The site on HPr, the phosphocarrier protein from Mollicutes, sets an antibody two chemical tasks. It must cover a greasy helical patch of isoleucine, methionine and alanine, and it must accommodate a polar rim of lysine, arginine, serine and amide side chains that are costly to strip of water.

The target sequence is: MAKFSAIITDKVGLHARPASVLAKEASKFSSNITIIANEKQGNLKSIMNVMAMAIKTGTEITIQADGNDADQAIQAIKQTMIDTALIQG

The starting Fv is: VH: EVQLVQSGAEVKKPGSSVKVSCKASGGSSRRQLISWVRQAPGQGLEWMGVILTGLDMINYAQKFQGRVTITADESTSTAYMELSSLRSEDTAVYYCARSNSDEQEVPTAWYWGQGTLVTVSS VL: NFMLTQPHSVSESPGKTVTISCTRSSGSINWLKVQWYQQRPGSAPTTVIYDENKRPSGVPDRFSGSIDSSSNSASLTISGLKTEDEADYYCQSIDTEPESVVFGGGTKLTVL

Structure prediction before any mutation:
Amino acid sequence: MAKFSAIITDKVGLHARPASVLAKEASKFSSNITIIANEKQGNLKSIMNVMAMAIKTGTEITIQADGNDADQAIQAIKQTMIDTALIQG
Amino acid sequence: EVQLVQSGAEVKKPGSSVKVSCKASGGSSRRQLISWVRQAPGQGLEWMGVILTGLDMINYAQKFQGRVTITADESTSTAYMELSSLRSEDTAVYYCARSNSDEQEVPTAWYWGQGTLVTVSS
Amino acid sequence: NFMLTQPHSVSESPGKTVTISCTRSSGSINWLKVQWYQQRPGSAPTTVIYDENKRPSGVPDRFSGSIDSSSNSASLTISGLKTEDEADYYCQSIDTEPESVVFGGGTKLTVL
Repeated sequence: MAKFSAIITDKVGLHARPASVLAKEASKFSSNITIIANEKQGNLKSIMNVMAMAIKTGTEITIQADGNDADQAIQAIKQTMIDTALIQG
Repeated sequence: EVQLVQSGAEVKKPGSSVKVSCKASGGSSRRQLISWVRQAPGQGLEWMGVILTGLDMINYAQKFQGRVTITADESTSTAYMELSSLRSEDTAVYYCARSNSDEQEVPTAWYWGQGTLVTVSS
Repeated sequence: NFMLTQPHSVSESPGKTVTISCTRSSGSINWLKVQWYQQRPGSAPTTVIYDENKRPSGVPDRFSGSIDSSSNSASLTISGLKTEDEADYYCQSIDTEPESVVFGGGTKLTVL
């Protein structure tokens, strides 16, 4: 099991475009990948889950991966969040 | 005013495919979550999958993985659901439903199309 | 994955109040928000509650939604019942497994 936490710095929050990019990236991995914020949690591979969480600017999120490729998944997702300016690098 | 208009009823033979269309009119959004839900006669609602239009992010329900294909044509504001290898138990009303906005807020209330009856009979 | 369990049917007289339950079998009802749909015979569903307790425009305020964390359930409450409220009602939540949307089995409301 691997995880990391970060604060959403995108001025609109976790909106449709970065949510789509994250869901596509997460789907490349076999690990179960959970996004947690404000006591809500969802499957990062599901665009419905991510959009429904309504994560806004300044929210602390935790990404947790459990599975054989969990370390790779966490590194890729973190880099994707940095690359889309969702969090600070 | 957002309105979802679906293609008309179809009668299909077992083993064939059906493709149902769902055209959105009104509103200014190019990025919508369009879900497909079916309802067999006398039964409840069953989710089949979703597409985020414009970005082509698609999720399928596991039950339909491999038989369903969901697509969208942004130029006509139309989503499609194609179900292959039809069986009699696929007889149902198929609905599309829209559940998002361009303001990047949480999806709002679902707005449902009128439904498309697909009858699979030998 | 999980199930949402609703009573098969409920009935009540005009002017009275009815509550329809929706119990989540595993995981927390609080993880992702619950919606409620009304479906009259021969018609498409329409949303009466979204985000647990919000009403779309045009839905009267006698429709309300709530969450009870201790029973892991959601409830739809309809006060001042009218004969036009006679319909099937479905709750819906979002699953954290690959199948991302779950509907309850539906409740037939009869107004007598």

None of these antibodies has been made or assayed, so every structure and binding effect is a prediction. Numbering runs sequentially along each chain; antibody residues carry VH or VL, and unprefixed residues belong to HPr.

At the outset, VH Leu33, VH Val50, VH Leu52 and VL Val101 cover the patch formed by Ile47, Met48 and Met51. VH Leu55 and VH Met57 lie along the helix from Ala16 to Lys24, while the VL loops meet the strand from Lys40 to Asn43. Each trial mutates the best design so far, the incumbent, and is judged against it.

Trial 1 combines VH Gln104Glu with VL Thr96Glu. The glutamine grazes Val12, while the threonine rests on Gly42 and makes a backbone hydrogen bond to Asn43. This variant is predicted to bind more weakly than the incumbent. No reliable pose emerges, so contacts cannot explain the loss or assign it to either glutamate.

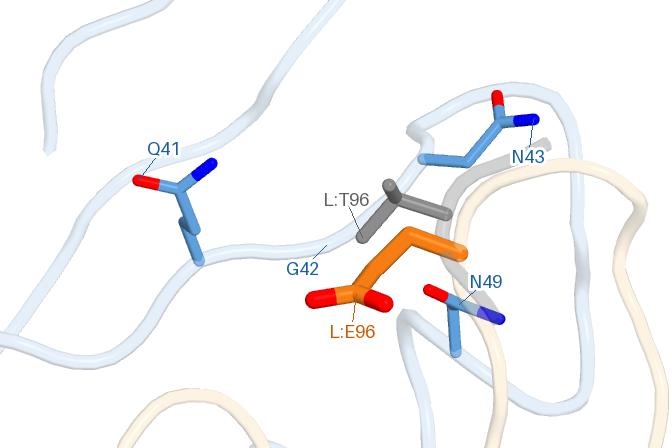
VL Thr96Glu is shown near Gly42 and Asn43, with the old side chain gray, the new one orange and target residues blue. Only one of the repeated predictions is pictured each time, with dashes for its possible hydrogen bonds; a bond that most other predictions lack is treated as absent in the text.

Trial 2 makes VL Ile94Leu in CDR-L3, where isoleucine only brushes Met48, Asn49 and Ala52. With leucine introduced, binding is predicted to improve, and this becomes the incumbent. The leucine settles against Met48, and VH Pro107 gains contact with Ala52. Moving the branch one carbon outward probably lets the same nonpolar volume fit the methionine better.

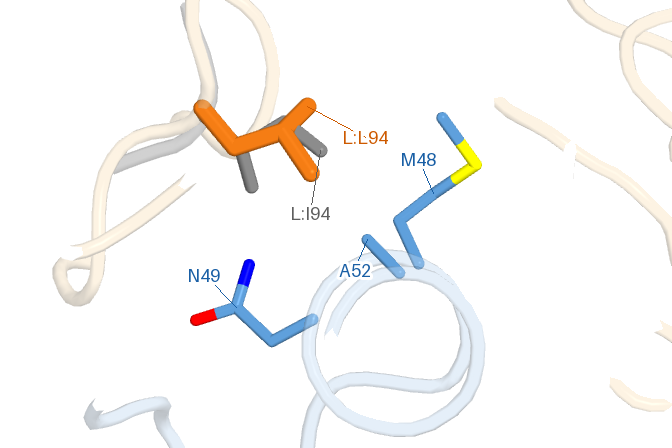
VL Ile94Leu is shown with Met48, Asn49 and Ala52.

Trial 3 replaces that leucine on Met48 through VL Leu94Trp. Computed affinity turns out lower. The indole reaches both Met48 and Ala52, but VH Leu55 leaves Ser20, VH Met57 leaves Ala23, and VH Asn59 loses its hydrogen bond to the Ile47 backbone. So large a ring may lever HPr away from CDR-H2.

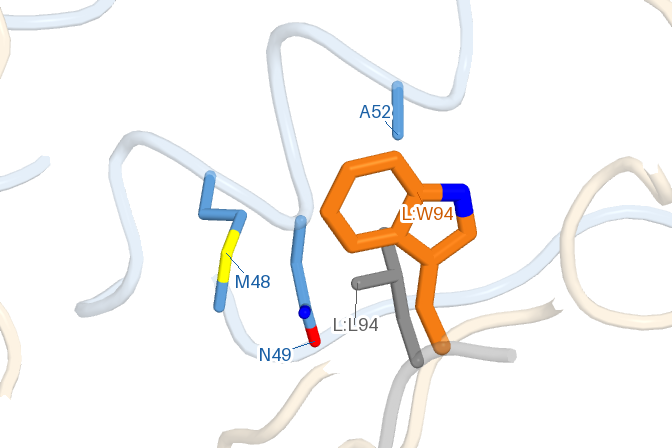
VL Leu94Trp is shown with Met48, Asn49 and Ala52.

Trial 4 makes VH Ile34Phe, at a CDR-H1 position with no persistent target contact. The change is modelled as neutral for binding and is not kept. Phenylalanine does not engage HPr either. The VH contacts with Ala23, Ala52 and the Ile47 backbone lapse, which suggests that they are dispensable here.

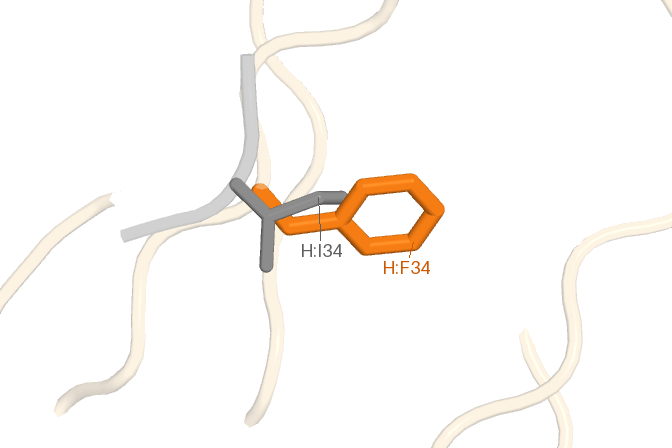
VH Ile34Phe is shown, with no target residue near enough to draw.

Trial 5 pairs VH Glu105His with VL Trp31Ser, replacing residues that lie against Ala16 and Gln41, respectively. The modelled interface is plausibly as stable as before, and the incumbent stays. Histidine meets Ala54 and Lys56, serine only skims Lys40 and Gln41, and VL Glu97 gains a hydrogen bond to Asn32. Gains may offset the lost aromatic packing, or neither mutation may matter much.

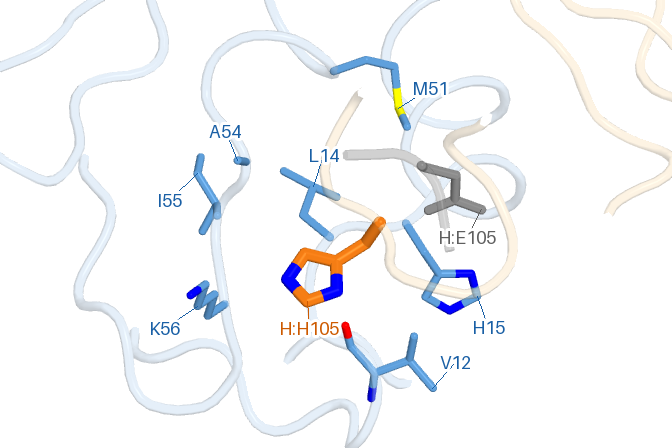
VH Glu105His is shown with neighbours including His15, Ala54 and Lys56.

Trial 6 returns to the leucine on Met48 with VL Leu94Tyr. The mutation has no appreciable effect on predicted binding, so leucine remains. Tyrosine covers Met48 and Ala52, while VH Pro107 gives up Ala52. This looks like an even exchange, with a single ring tolerated where the larger indole is not.

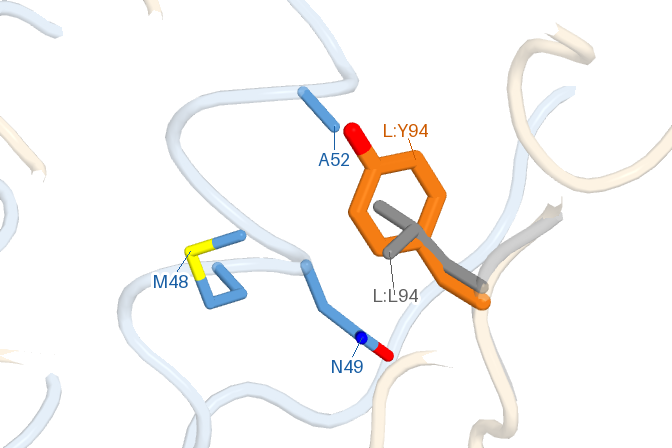
VL Leu94Tyr is shown with Met48, Asn49 and Ala52.

Trial 7 combines VH Glu105Ser and VL Trp31Phe, again changing the partners of Ala16 and Gln41. The variant is expected to bind on par with the incumbent, which is retained. Serine just reaches Ala54, and phenylalanine keeps the Gln41 packing while adding a hydrogen bond between the backbones. That gain may be cancelled as VH Pro107 leaves Met51 and Ala52 and VL Asp95 loses its backbone bond to Asn49.

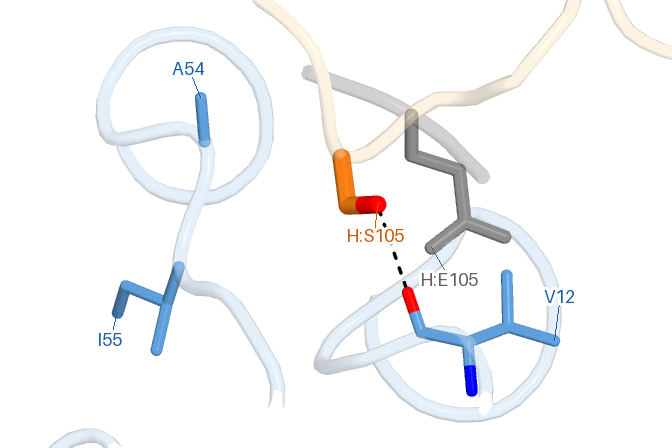
VH Glu105Ser is shown with Val12, Ala54 and Ile55, the old binder superposed on the new pose.

Trial 8 makes VH Leu55Arg. The leucine lies across Ala16, Arg17 and Ser20, with a backbone hydrogen bond to Lys24. With arginine introduced, predicted binding stays about the same, and the mutation is dropped. Arginine keeps the Lys24 bond and the packing on Arg17 and Ser20, though it brings like charge near Arg17. Its aliphatic stem probably stands in for much of the leucine.

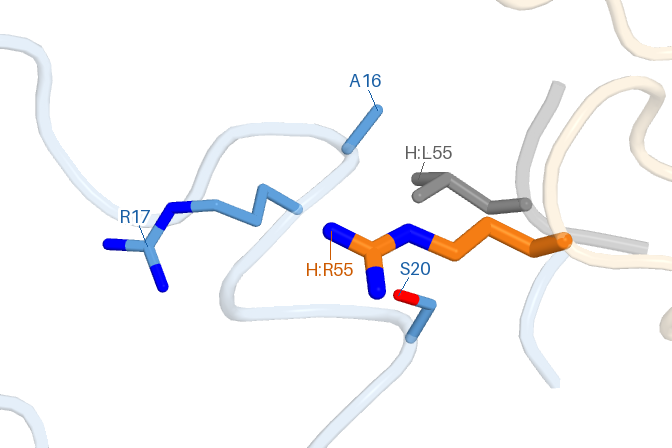
VH Leu55Arg is shown with Ala16, Arg17 and Ser20.

Trial 9 combines VH Glu105Gly with VL Glu97Asn. The first glutamate leans on Ala16, and the second has no lasting contact. Computed affinity turns out higher, and both mutations enter the incumbent. Glycine only grazes Met51 and asparagine Asn32, but VH Asn59 gains a hydrogen bond to the Lys45 backbone. A more pliant CDR-H3 or fewer carboxylates to desolvate might help. The earlier pairs that remove VH Glu105 bring no gain, however, and neither mutation can be credited alone.

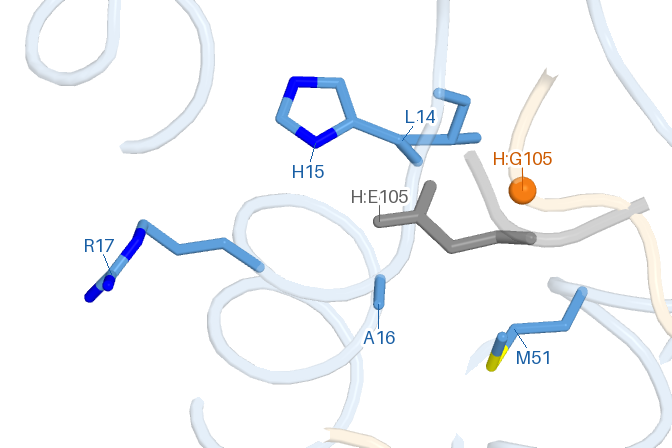
VH Glu105Gly is shown with Leu14, His15, Ala16, Arg17 and Met51.

Trial 10 joins VL Trp31Phe to VL Leu94Val, altering the side chains on Gln41 and Met48. The change hurts predicted binding badly. Phenylalanine again packs and hydrogen bonds with Gln41, but valine loses Met48 and merely brushes Asn49. VH Leu52 also leaves Met51, and a salt bridge from VL Glu52 to Lys40 does not compensate. Valine, branched close to the backbone like the original isoleucine, probably lacks the reach, although the phenylalanine may share the cost.

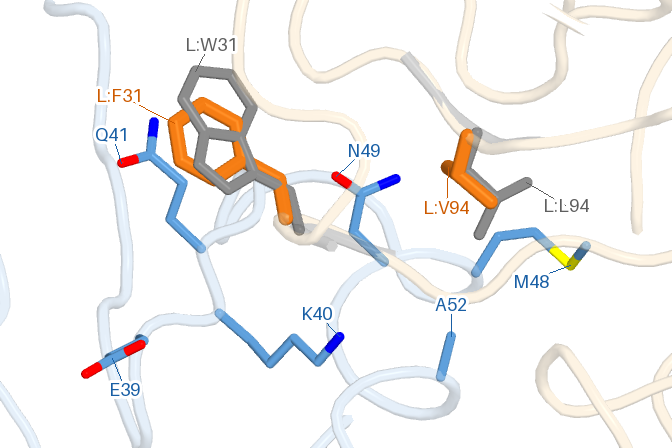
VL Trp31Phe and VL Leu94Val are shown with neighbours including Lys40, Gln41, Met48 and Asn49.

Trial 11 makes VH Arg31Tyr, at an arginine whose charge sits close to that of Arg17. The modelled interface is plausibly no more or less stable, so the incumbent stands. Tyrosine rests on Ala16 and hydrogen bonds to Arg17. The chemistry looks attractive, and the contacts do not explain why it earns nothing; perhaps solvent already screens the two arginines.

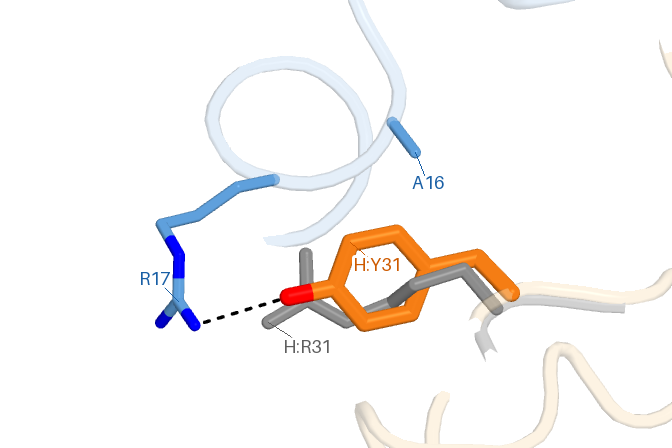
VH Arg31Tyr is shown with Ala16 and Arg17.

Trial 12 takes VL Thr96Glu alone, replacing the threonine that sits on Gly42 and bonds through its backbone to Asn43. The mutation weakens predicted binding. The hydrogen bond survives, but the Gly42 packing goes, as does the contact of VL Glu99 with Ser46. A compact neutral residue probably suits this strand better than another carboxylate in an already acidic loop.

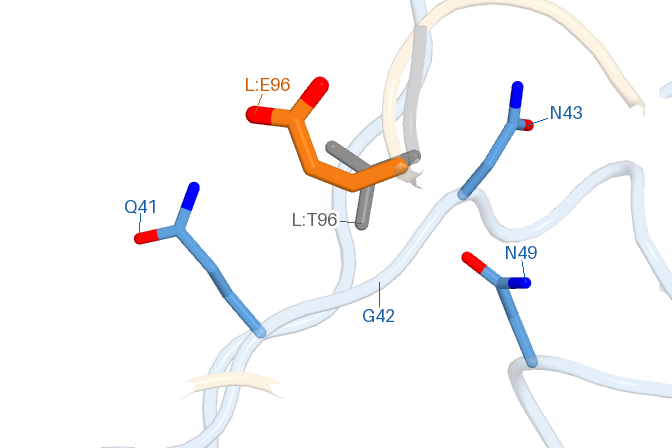
VL Thr96Glu is shown with Gln41, Gly42, Asn43 and Asn49.

Trial 13 combines VL Trp31Phe and VL Thr96Glu, whose original residues together cover Gln41 through Asn43. The variant is expected to show far weaker binding than the incumbent. Local contacts explain little: both positions keep their partners, phenylalanine adds its backbone bond to Gln41, and the visible loss is between VH Leu52 and Met51. Comparison with trial 12 suggests that phenylalanine adds a penalty here, even though the pair containing it in trial 7 is tolerated.

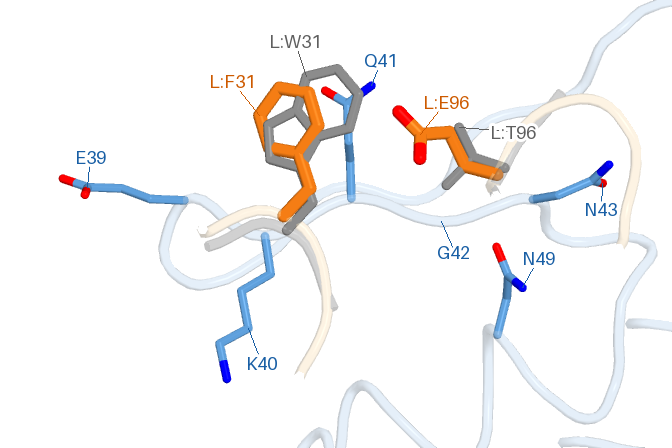
VL Thr96Glu and VL Trp31Phe are shown with Glu39 through Asn43, and Asn49.

Trial 14 pairs VH Leu52Ile with VL Asn30Tyr. The leucine spans Ile47 and Met51, and the asparagine makes a backbone hydrogen bond to Lys40. With both introduced, binding is expected to weaken sharply. Isoleucine holds only Ile47, and tyrosine loses the bond, skimming Glu39 and Lys40. The pose shifts, taking VH Leu33 off Ile47 and VH Val50 off Met48. Either mutation could be unseating the hydrophobic centre, which new contacts at the rim apparently cannot replace.

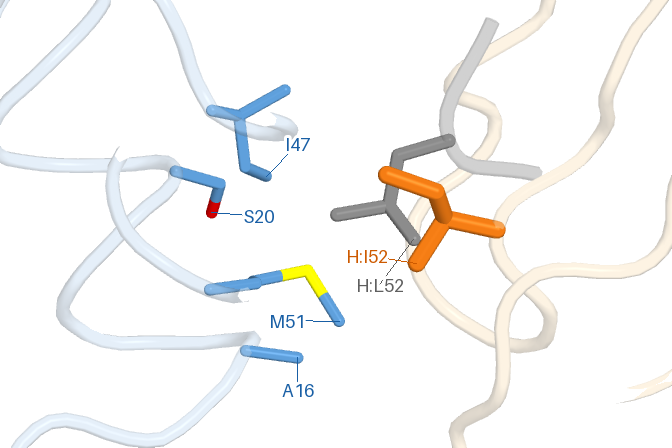
VH Leu52Ile is shown with Ala16, Ser20, Ile47 and Met51.

Trial 15 combines VH Leu55Ile and VL Leu94Tyr, changing the leucine along Ala16, Arg17 and Ser20 and the one on Met48. Computed affinity turns out much lower. Isoleucine retains only Ser20 and loses the backbone bond to Lys24, while tyrosine again covers Met48 and Ala52. VH Leu52 also parts from Met51, and VH Asn59 from Lys45. Since tyrosine alone is tolerated in trial 6, suspicion falls on isoleucine's shape, but the incumbent has since changed and the mutations may interact.

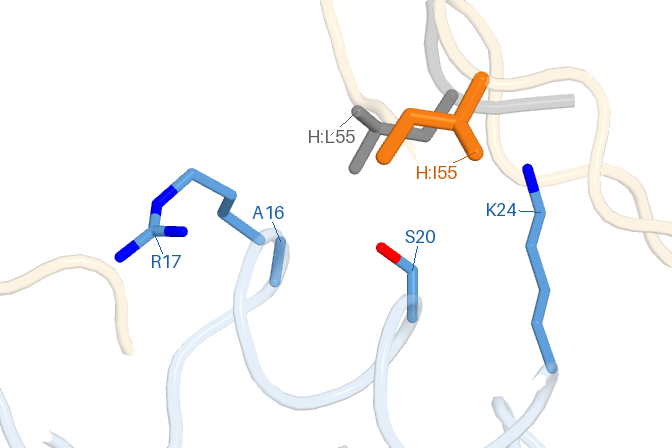
VH Leu55Ile is shown with Ala16, Arg17, Ser20 and Lys24.

Trial 16 makes VL Glu99His, where the glutamate lies against Ser46. The change helps predicted binding and is carried forward. Histidine keeps Ser46 and adds packing against Asn43. Its flat, polar ring probably fits these uncharged side chains better, while also reducing the negative charge of CDR-L3.

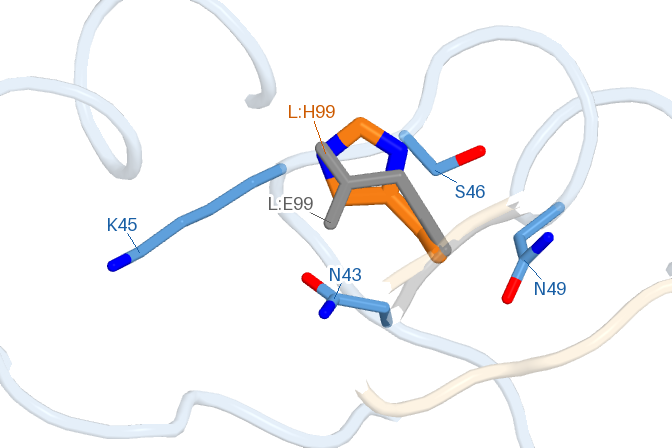
VL Glu99His is shown with Asn43, Lys45, Ser46 and Asn49.

Trial 17 makes VH Asp102Gly, at a CDR-H3 residue with no stable hold on HPr. The mutation has essentially no effect on predicted binding and is not kept. Glycine lightly touches Ala16 and Met51, VH Glu103 forms a backbone bond with Ala16, and VH Gln104 meets Val12. Meanwhile VH Leu52 and VH Pro107 leave Met51, and VH Val106 leaves Ala54. The loop seems to exchange one set of contacts for another of similar worth.

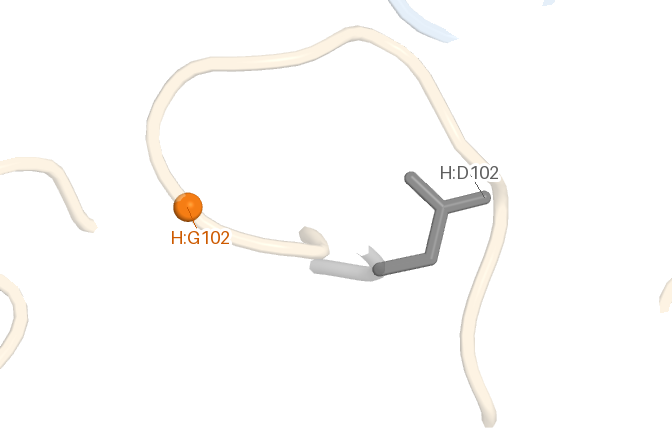
VH Asp102Gly is shown with the old binder superposed on the new pose and no target residue near enough to draw.

The best design overall is the incumbent from trial 16, carrying VH Glu105Gly, VL Ile94Leu, VL Glu97Asn and VL Glu99His. It is predicted to bind far better than the start, and its interface is modelled with confidence.

Its sequence is: VH: EVQLVQSGAEVKKPGSSVKVSCKASGGSSRRQLISWVRQAPGQGLEWMGVILTGLDMINYAQKFQGRVTITADESTSTAYMELSSLRSEDTAVYYCARSNSDEQGVPTAWYWGQGTLVTVSS VL: NFMLTQPHSVSESPGKTVTISCTRSSGSINWLKVQWYQQRPGSAPTTVIYDENKRPSGVPDRFSGSIDSSSNSASLTISGLKTEDEADYYCQSLDTNPHSVVFGGGTKLTVL

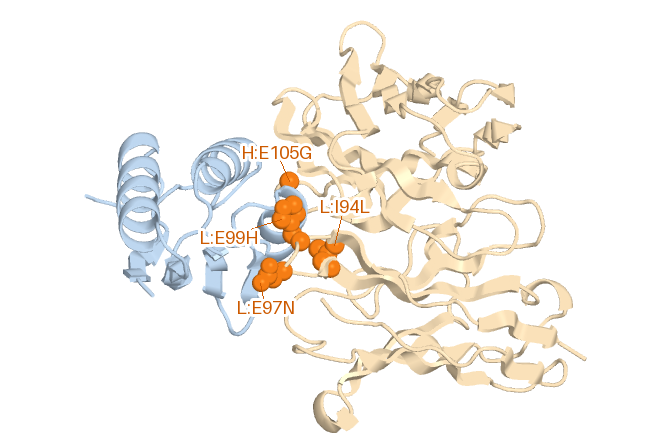
The final complex is shown with HPr pale blue, the Fv pale orange and the side chains that differ from the start as orange spheres.

The predictions favor a binder that closes nonpolar side chains around Ile47, Met48 and Met51. VH Leu33 and VH Leu52 span Ile47 and Met51, helped by VH Met57 and VH Pro107, while VH Trp47, VH Val50, VH Trp110, VL Leu94 and VL Val101 surround Met48. Most of these are never varied, so the clearest lesson comes from VL position 94: leucine is preferred to isoleucine, tyrosine alone is tolerated, and tryptophan appears too large. Along the neighbouring helix, VH position 55 accepts leucine or arginine, both of which reach Arg17 and Ser20.

At the polar rim, the models favor threonine at VL position 96 and histidine at VL position 99 over glutamate, along with the pairing of VH Gly105 and VL Asn97. Tryptophan is the safer aromatic at VL position 31, against Gln41. The predictions also argue against exchanging interface leucines for isoleucine or valine, although the largest losses all come from paired mutations. An extra hydrogen bond at the edge does not by itself promise better predicted binding, and it is a poor reason to disturb the packing at the centre.